# Editing a minibinder against a Verrucomicrobiota protein

The starting design is a 67-residue minibinder, modelled with its first strand paired against a strand of its target, a putative restriction endonuclease domain-containing protein from Verrucomicrobiota.

Target: MNALHDLPIIKNQTAFNLARWAELCADPLWTDIEGKIETDRYGQIIMNPPADPAHGGQQADLTLLLSKFAPIGKIIVECPISTSEGVKVPDLVWASKKRFAGIGGKAALTAAPEICIEVLSPSNTRNEIEAKRRLYFAAGASEVWLCERDGHVRFFLKTSPSRAARKSLLCPEMPGKILG

Starting design: SVRAYIYIDRRRRVRNASVESDSDDKDALRAILEIFERILAALSGSDPSDTDALREAIRELRRRLRR

Structure prediction before any mutation:
Amino acid sequence: MNALHDLPIIKNQTAFNLARWAELCADPLWTDIEGKIETDRYGQIIMNPPADPAHGGQQADLTLLLSKFAPIGKIIVECPISTSEGVKVPDLVWASKKRFAGIGGKAALTAAPEICIEVLSPSNTRNEIEAKRRLYFAAGASEVWLCERDGHVRFFLKTSPSRAARKSLLCPEMPGKILG
Amino acid sequence: SVRAYIYIDRRRRVRNASVESDSDDKDALRAILEIFERILAALSGSDPSDTDALREAIRELRRRLRR
């Protein structure tokens, strides 16, 4: 948004986010963009450069590990979720069937799945990733995982959201390092 | 980091376009420039004033890439 007098009046952030995201998903202007798009709380589009193959490889490796070690549920790649600051798209999520039944079924999830995962790229800053971690917890995540470039996976739990834990509670067999 | 911000309303007017960058990562800037150029081309046939913000962002990106 470009000026205060142009800012939308938003009474229900989740409803606004979902309507805006559905609009973007239906618009050919945006469906062919390489790279990830997200929105801010006013529906402005935020674009990131395309990810490199290392990022894609780590995302794929984590998907396979989730399928092996996560409880029965839904694994979603590039999953749009509504947050207080717009629609964010973690690289990977896991949702229990019960959680997904309550938050799914639209162009974006209405709240966060239990596990939200970011695979770091060289373009990410520490502050940026910390802000996203706080948003995912505020949106209802139980755990937020960060996969670093060297393949180390840091697990943050909602009970201690700013300090990495040694293991996931939901996926205790998940390794702390993947081939990277 | 390199991030691009754009708002195009339902009437296809570009209300905002900008690039935020903490680095001189020219590959990332070039990727954003290519995206903005494709968006501008897709908006061809619009009133020229409807794309002023996008054209200014493109000019700024080109200037940065020449450095």

All structures and effects described here come from computational assessment of the interface, not from experiment.

Binder Ala4 and Ile6 form backbone hydrogen bonds with target Met47 and Ile45. Alongside, the binder's first helix covers a nonpolar patch made of target Leu29, Trp30, Ile33, Met47 and Pro49. Binder Arg3, Arg10, Arg12 and Arg15 form salt bridges with target Glu128, Glu23, Asp27 and Asp6, respectively.

Each step edits the best design so far, called the incumbent, and is compared with it.

## 1. I39Q

What happens when I39Q puts an amide in the binder's first helix?

Result: Predicted binding is weaker, and the starting design stays. Ile39 lies against target Leu29, Trp30 and Met47. Glutamine gains a hydrogen bond to the Leu29 backbone but loses Met47, probably a poor trade on such a nonpolar surface.

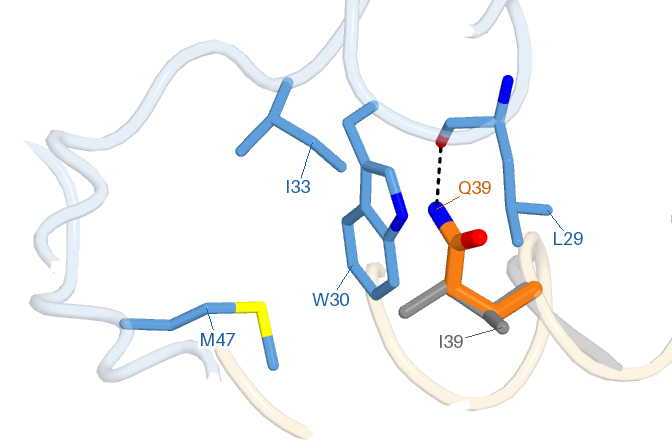
I39Q near target Leu29, Trp30, Ile33 and Met47, with the old side chain gray, the new one orange and target residues blue. Each close-up shows one of several predicted models, with close polar atoms joined by dashes; the text counts only contacts that most of the models share.

## 2. S1A

Does removing the hydroxyl from the binder's first residue, through S1A, matter?

Result: The edit is predicted to weaken binding and is dropped. Serine and alanine both rest against target Ser123, so the contacts do not explain the difference.

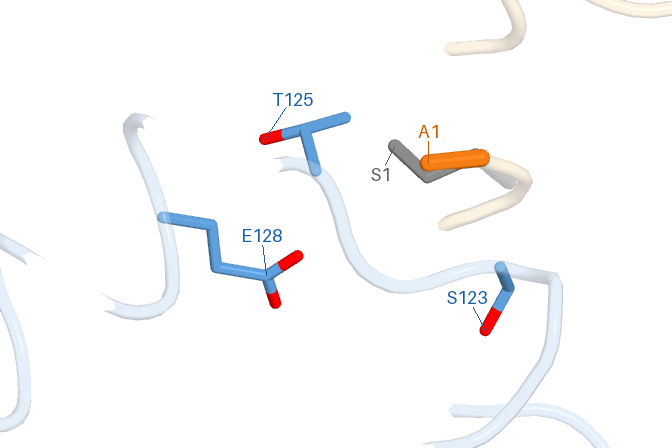
S1A beside target Ser123, Thr125 and Glu128.

## 3. R3L

How does the binder respond to R3L, which makes its first strand more hydrophobic?

Result: Predicted affinity decreases sharply, and the edit is discarded. Arg3 forms a salt bridge with target Glu128, whereas the leucine variant cannot be placed reliably on the target. The site may need a polar side chain, though no dependable new contacts are available to support this.

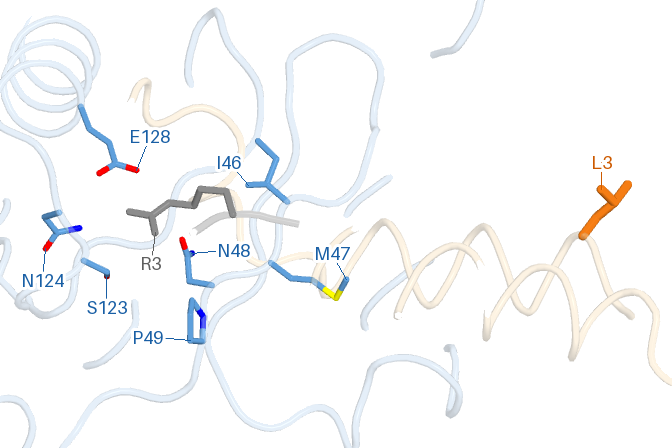
R3L, with the variant laid onto the incumbent's pose, near target Ile46, Asn48 and Glu128.

## 4. R3P and F36W

What follows from combining R3P in the first strand with F36W in the first helix?

Result: The pair is predicted to be strongly deleterious, and neither edit is kept. Binder Pro3 loses the bridge to target Glu128, and Trp36 only grazes target Met47, where phenylalanine sat snugly. Binder Ala4, Tyr5 and Ala28 also lose packing. Proline lacks a backbone NH and may distort the strand, but the bulkier tryptophan could also contribute.

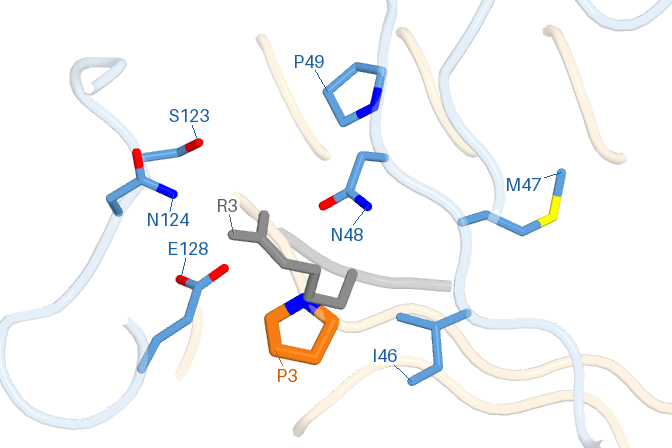
R3P near target Ile46, Met47, Asn48 and Glu128.

## 5. R15E

R15E reverses a charge in the binder's second strand. What is the effect?

Result: This variant is expected to be a much weaker binder, so Arg15 stays. The arginine pairs with target Asp6, and its backbone hydrogen-bonds to target Asn2. Glutamate holds no lasting contact, plausibly because Asp6 repels it.

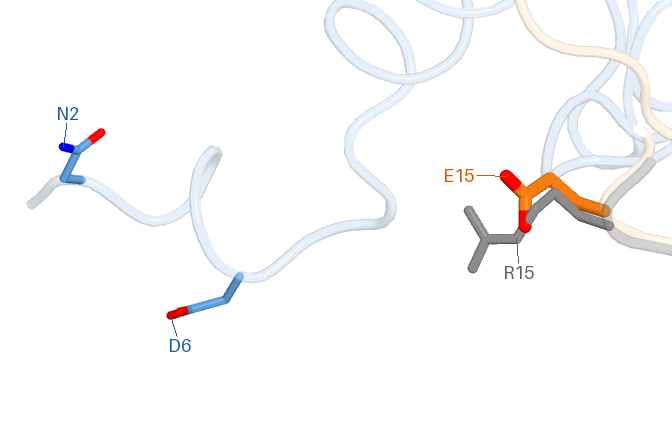
R15E beside target Asn2 and Asp6.

## 6. A4G and N16T

How do A4G in the first strand and N16T in the second fare together?

Result: Predicted affinity increases, and this variant becomes the incumbent. Gly4 keeps the backbone hydrogen bond to target Met47 while giving up alanine's packing against it. Thr16 preserves the hydrogen bond to target Gln44 and adds contact with target Leu4. Glycine may make room for Met47, or threonine's methyl group may add useful packing; this step cannot separate them.

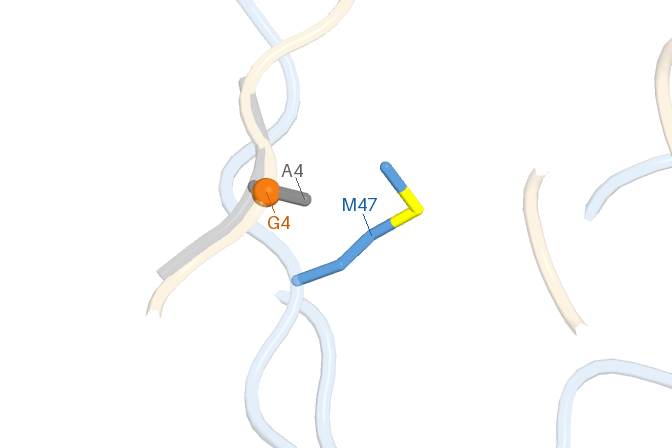
A4G next to target Met47.

## 7. I32M and I35E

What comes of replacing two isoleucines in the first helix through I32M and I35E?

Result: Together they are predicted to weaken binding, and both are dropped. Binder Ile32 touches target Met47 and Pro49, while methionine retains only Met47. Binder Glu35 keeps contact with target Ile33 and reaches Met47, but brings negative charge near target Glu34. Either repulsion or lost packing could account for the decline.

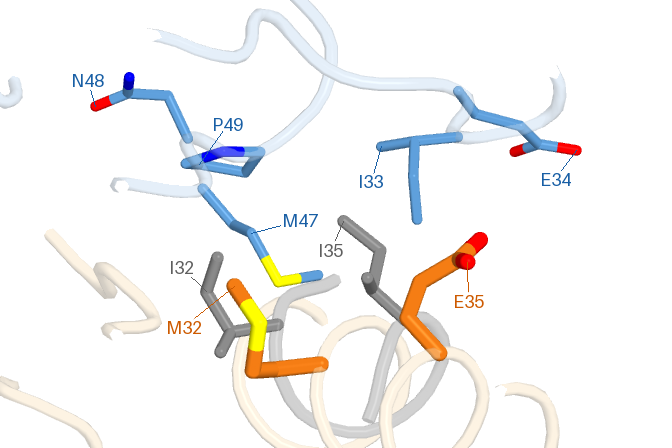
I32M and I35E near target Ile33, Glu34, Met47 and Pro49.

## 8. G4V and Y5V

Valine is common in strands. What do G4V and Y5V do in the binder's first strand?

Result: Predicted binding is far weaker, leaving the incumbent in place. Val4 keeps the backbone bond to target Met47 and adds side-chain contact with it. Val5 still meets target Gln44 but loses tyrosine's contact with target Ile46. Binder Ala28 and Ala31 also come away from target Pro49, suggesting a shifted fit that either edit might cause.

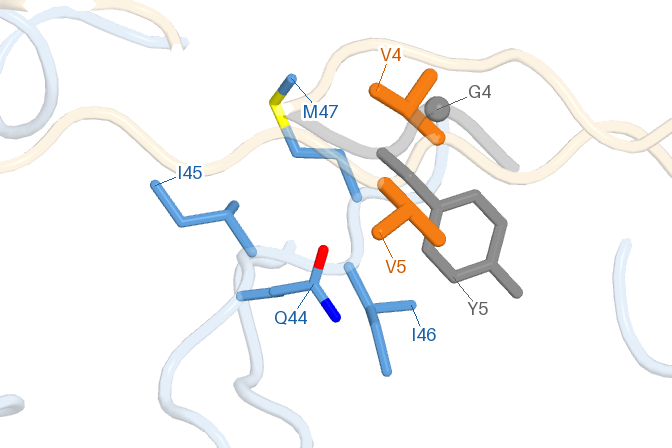
G4V and Y5V along target Gln44, Ile45, Ile46 and Met47.

## 9. G4I

What does G4I do by itself in the same strand?

Result: It is predicted to weaken binding greatly, so Gly4 stays. Glycine bonds to target Met47 through its backbone, whereas the isoleucine variant has no trustworthy placement on the target. Taken with the glycine and valine variants, this suggests little room for a branched side chain here.

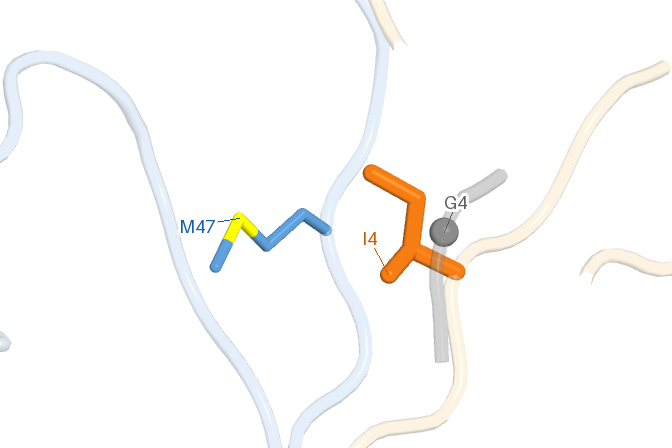
G4I next to target Met47.

## 10. R38K

R38K exchanges one positive residue for another in the first helix. Does it matter?

Result: The edit is predicted to be beneficial and joins the incumbent. Arg38 only skims target Asp32 and Glu34, and lysine skims just Glu34, which explains little. The benefit may be indirect: binder Arg15 regains its bridge to target Asp6, which had lapsed, and binder Ile39 gains contact with target Ile33.

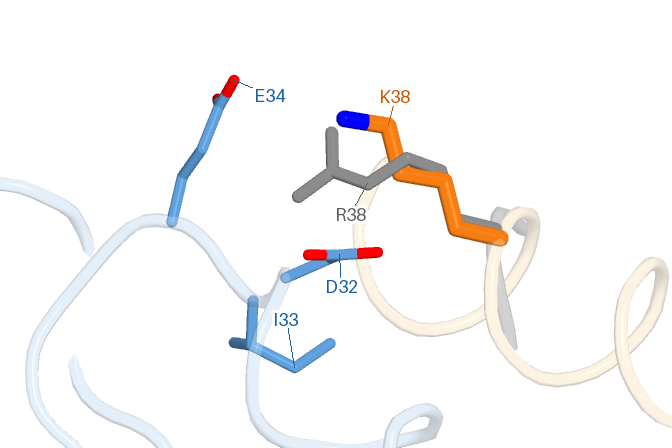
R38K beside target Asp32, Ile33 and Glu34.

## 11. R10Y

What happens when R10Y places an aromatic ring in the loop between the binder's first two strands?

Result: A large decrease in predicted affinity rules it out. Arg10 forms a salt bridge with target Glu23, while tyrosine finds no stable partner. The contacts gained in step 10 also disappear. Positive charge probably helps anchor this loop.

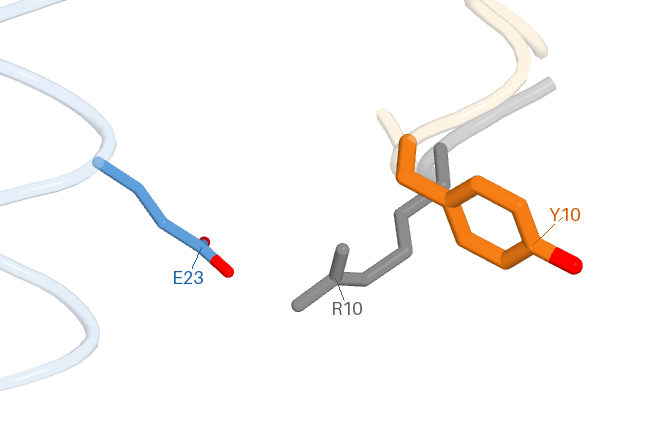
R10Y near target Glu23.

## 12. R10M and I39A

How does R10M in that loop fare alongside I39A in the first helix?

Result: The variant is expected to be a far weaker binder and is set aside. Binder Met10 touches target Glu23 but cannot form a salt bridge. Ile39 spans target Leu29, Trp30, Ile33 and Met47, whereas alanine scarcely reaches Leu29. Both losses plausibly matter, in line with the single edits at these positions.

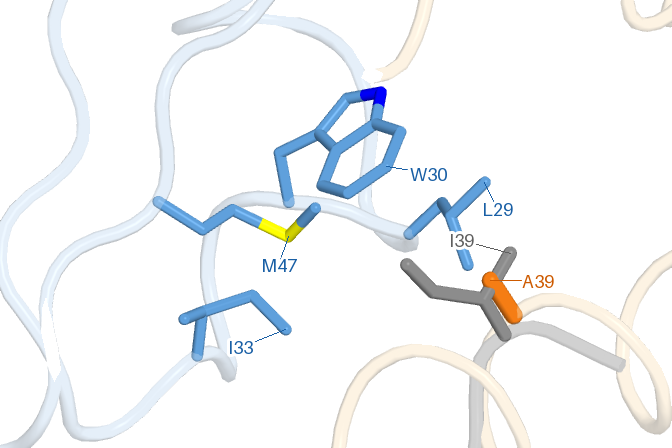
I39A facing target Leu29, Trp30, Ile33 and Met47.

## 13. R15Y and I32N

What is the effect of R15Y in the second strand together with I32N in the first helix?

Result: Predicted binding is much weaker, and neither edit survives. Tyr15 loses arginine's bridge to target Asp6. Binder Asn32 only brushes target Met47, where isoleucine fitted against both Met47 and Pro49. A charge pair and nonpolar packing vanish together, so their shares of the loss are unknown.

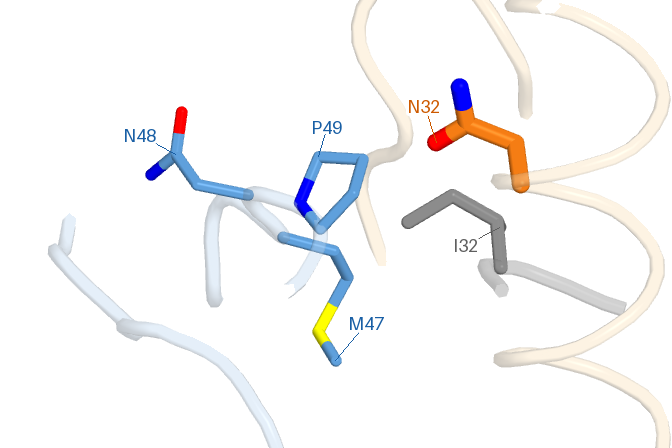
I32N near target Met47, Asn48 and Pro49.

## 14. A42Y

A42Y enlarges a small side chain in the first helix. How does the design respond?

Result: Predicted affinity decreases, so alanine stays. Binder Ala42 hardly reaches target Leu29, and tyrosine makes fuller contact. That local gain does not explain the outcome, though the accompanying loss of the bridge between binder Arg15 and target Asp6 may contribute.

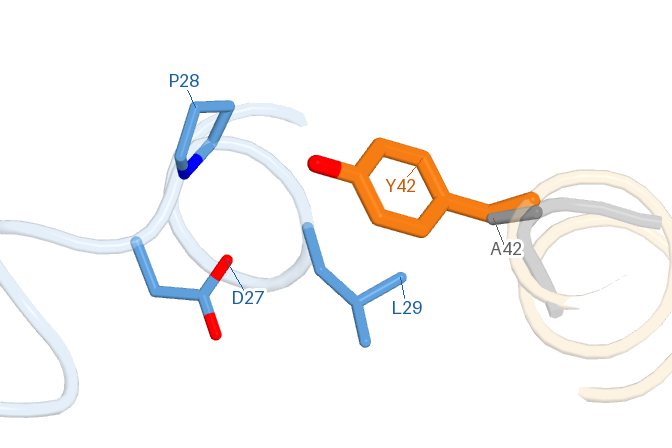
A42Y beside target Asp27, Pro28 and Leu29.

## 15. R3Q

What happens when R3Q puts a neutral amide in the first strand?

Result: The edit is predicted to strengthen binding and is carried forward. In the incumbent, Arg3 lies against target Ile46, hydrogen-bonds to target Asn48 and pairs with target Glu128. Glutamine keeps the Ile46 and Asn48 interactions without the salt bridge, and binder Arg15 also loses its bridge. Hydrogen bonding, which leucine and proline side chains cannot offer, seems to matter more at position 3 than charge.

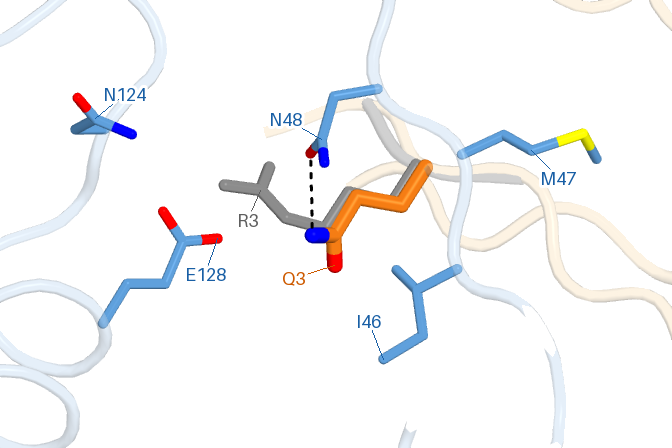
R3Q near target Ile46, Asn48 and Glu128.

## 16. S18Y and I35N

How do S18Y in the second strand and I35N in the first helix perform together?

Result: Predicted binding is stronger, and both edits enter the incumbent. Tyr18 lightly touches target Gln44, where serine had no regular partner. Asn35 keeps isoleucine's contacts with target Ile33 and Met47 and adds a hydrogen bond to the backbone of target Glu34. Binder Lys38 now forms a salt bridge with Glu34. A neutral amide may suit this acidic edge better than glutamate did, although neither edit is tested alone.

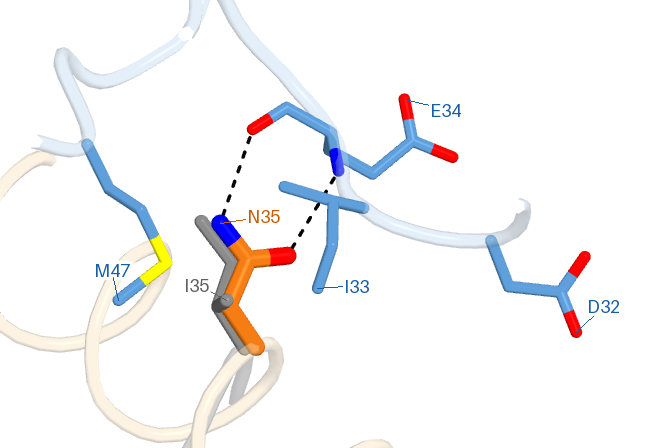
I35N among target Asp32, Ile33, Glu34 and Met47.

## 17. A42K

What does a long, positive side chain do in the first helix when introduced by A42K?

Result: The edit is predicted to be roughly neutral, and the incumbent stands. Where alanine just grazes target Leu29, lysine lies against it, hydrogen-bonds to target Thr31 and the Pro28 backbone, and pairs with target Asp32. The cost of immobilizing lysine and stripping away its water may offset these additions.

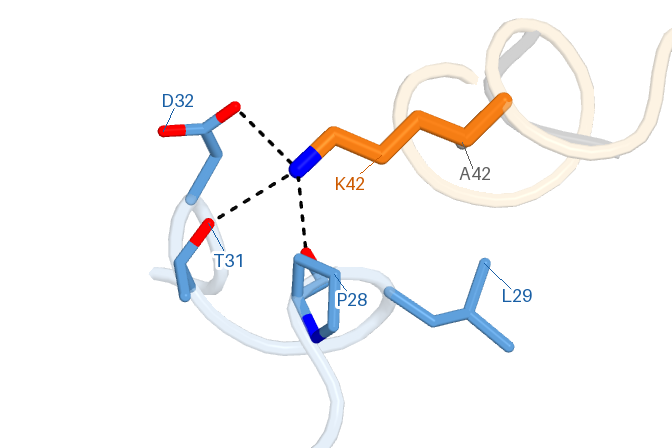
A42K beside target Pro28, Leu29, Thr31 and Asp32.

## The final design

The best design is the incumbent from step 16, carrying R3Q, A4G, N16T, S18Y, I35N and R38K. It is expected to be a much stronger binder than the starting design, and its interface is modelled with confidence.

Final design: SVQGYIYIDRRRRVRTAYVESDSDDKDALRAILENFEKILAALSGSDPSDTDALREAIRELRRRLRR

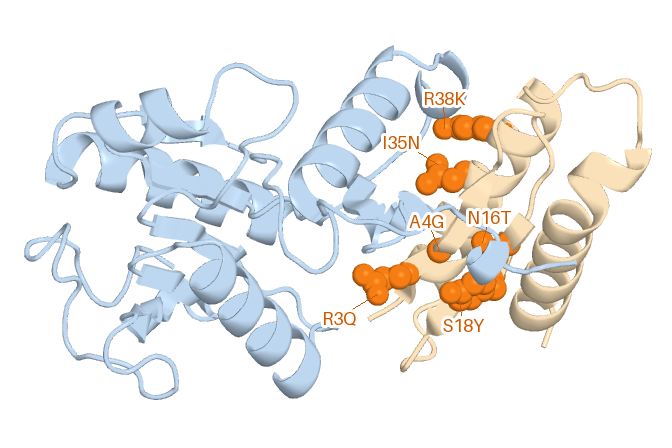
The whole final complex, with the target pale blue, the binder pale orange and side chains that differ from the start as orange spheres.

## What this target wants from a binder

The predictions favor a strand that pairs with target Ile45 and Met47 through the backbone of binder positions 6 and 4. Along it, they favor glutamine at 3 to reach target Asn48 and glycine at 4, with Tyr5 against target Ile46 and Ile6 against target Trp30.

In the binder's helix, they favor isoleucine at 32 and 39 over the nonpolar patch, and lysine at 38 near target Glu34. Asparagine at 35 and threonine at 16 also fit, though each is supported only as part of a pair. Arginine is favored at binder position 10, opposite target Glu23, and at 15, although that salt bridge comes and goes and is absent from the final model.

The predictions argue against leucine at binder position 3, branched bulk at 4, alanine at 1 and tyrosine at 42. They also disfavor small or polar replacements at 39 and, less certainly, proline at 3, asparagine at 32 and negative charge at 35. Added contacts alone, as position 42 shows, need not raise predicted affinity.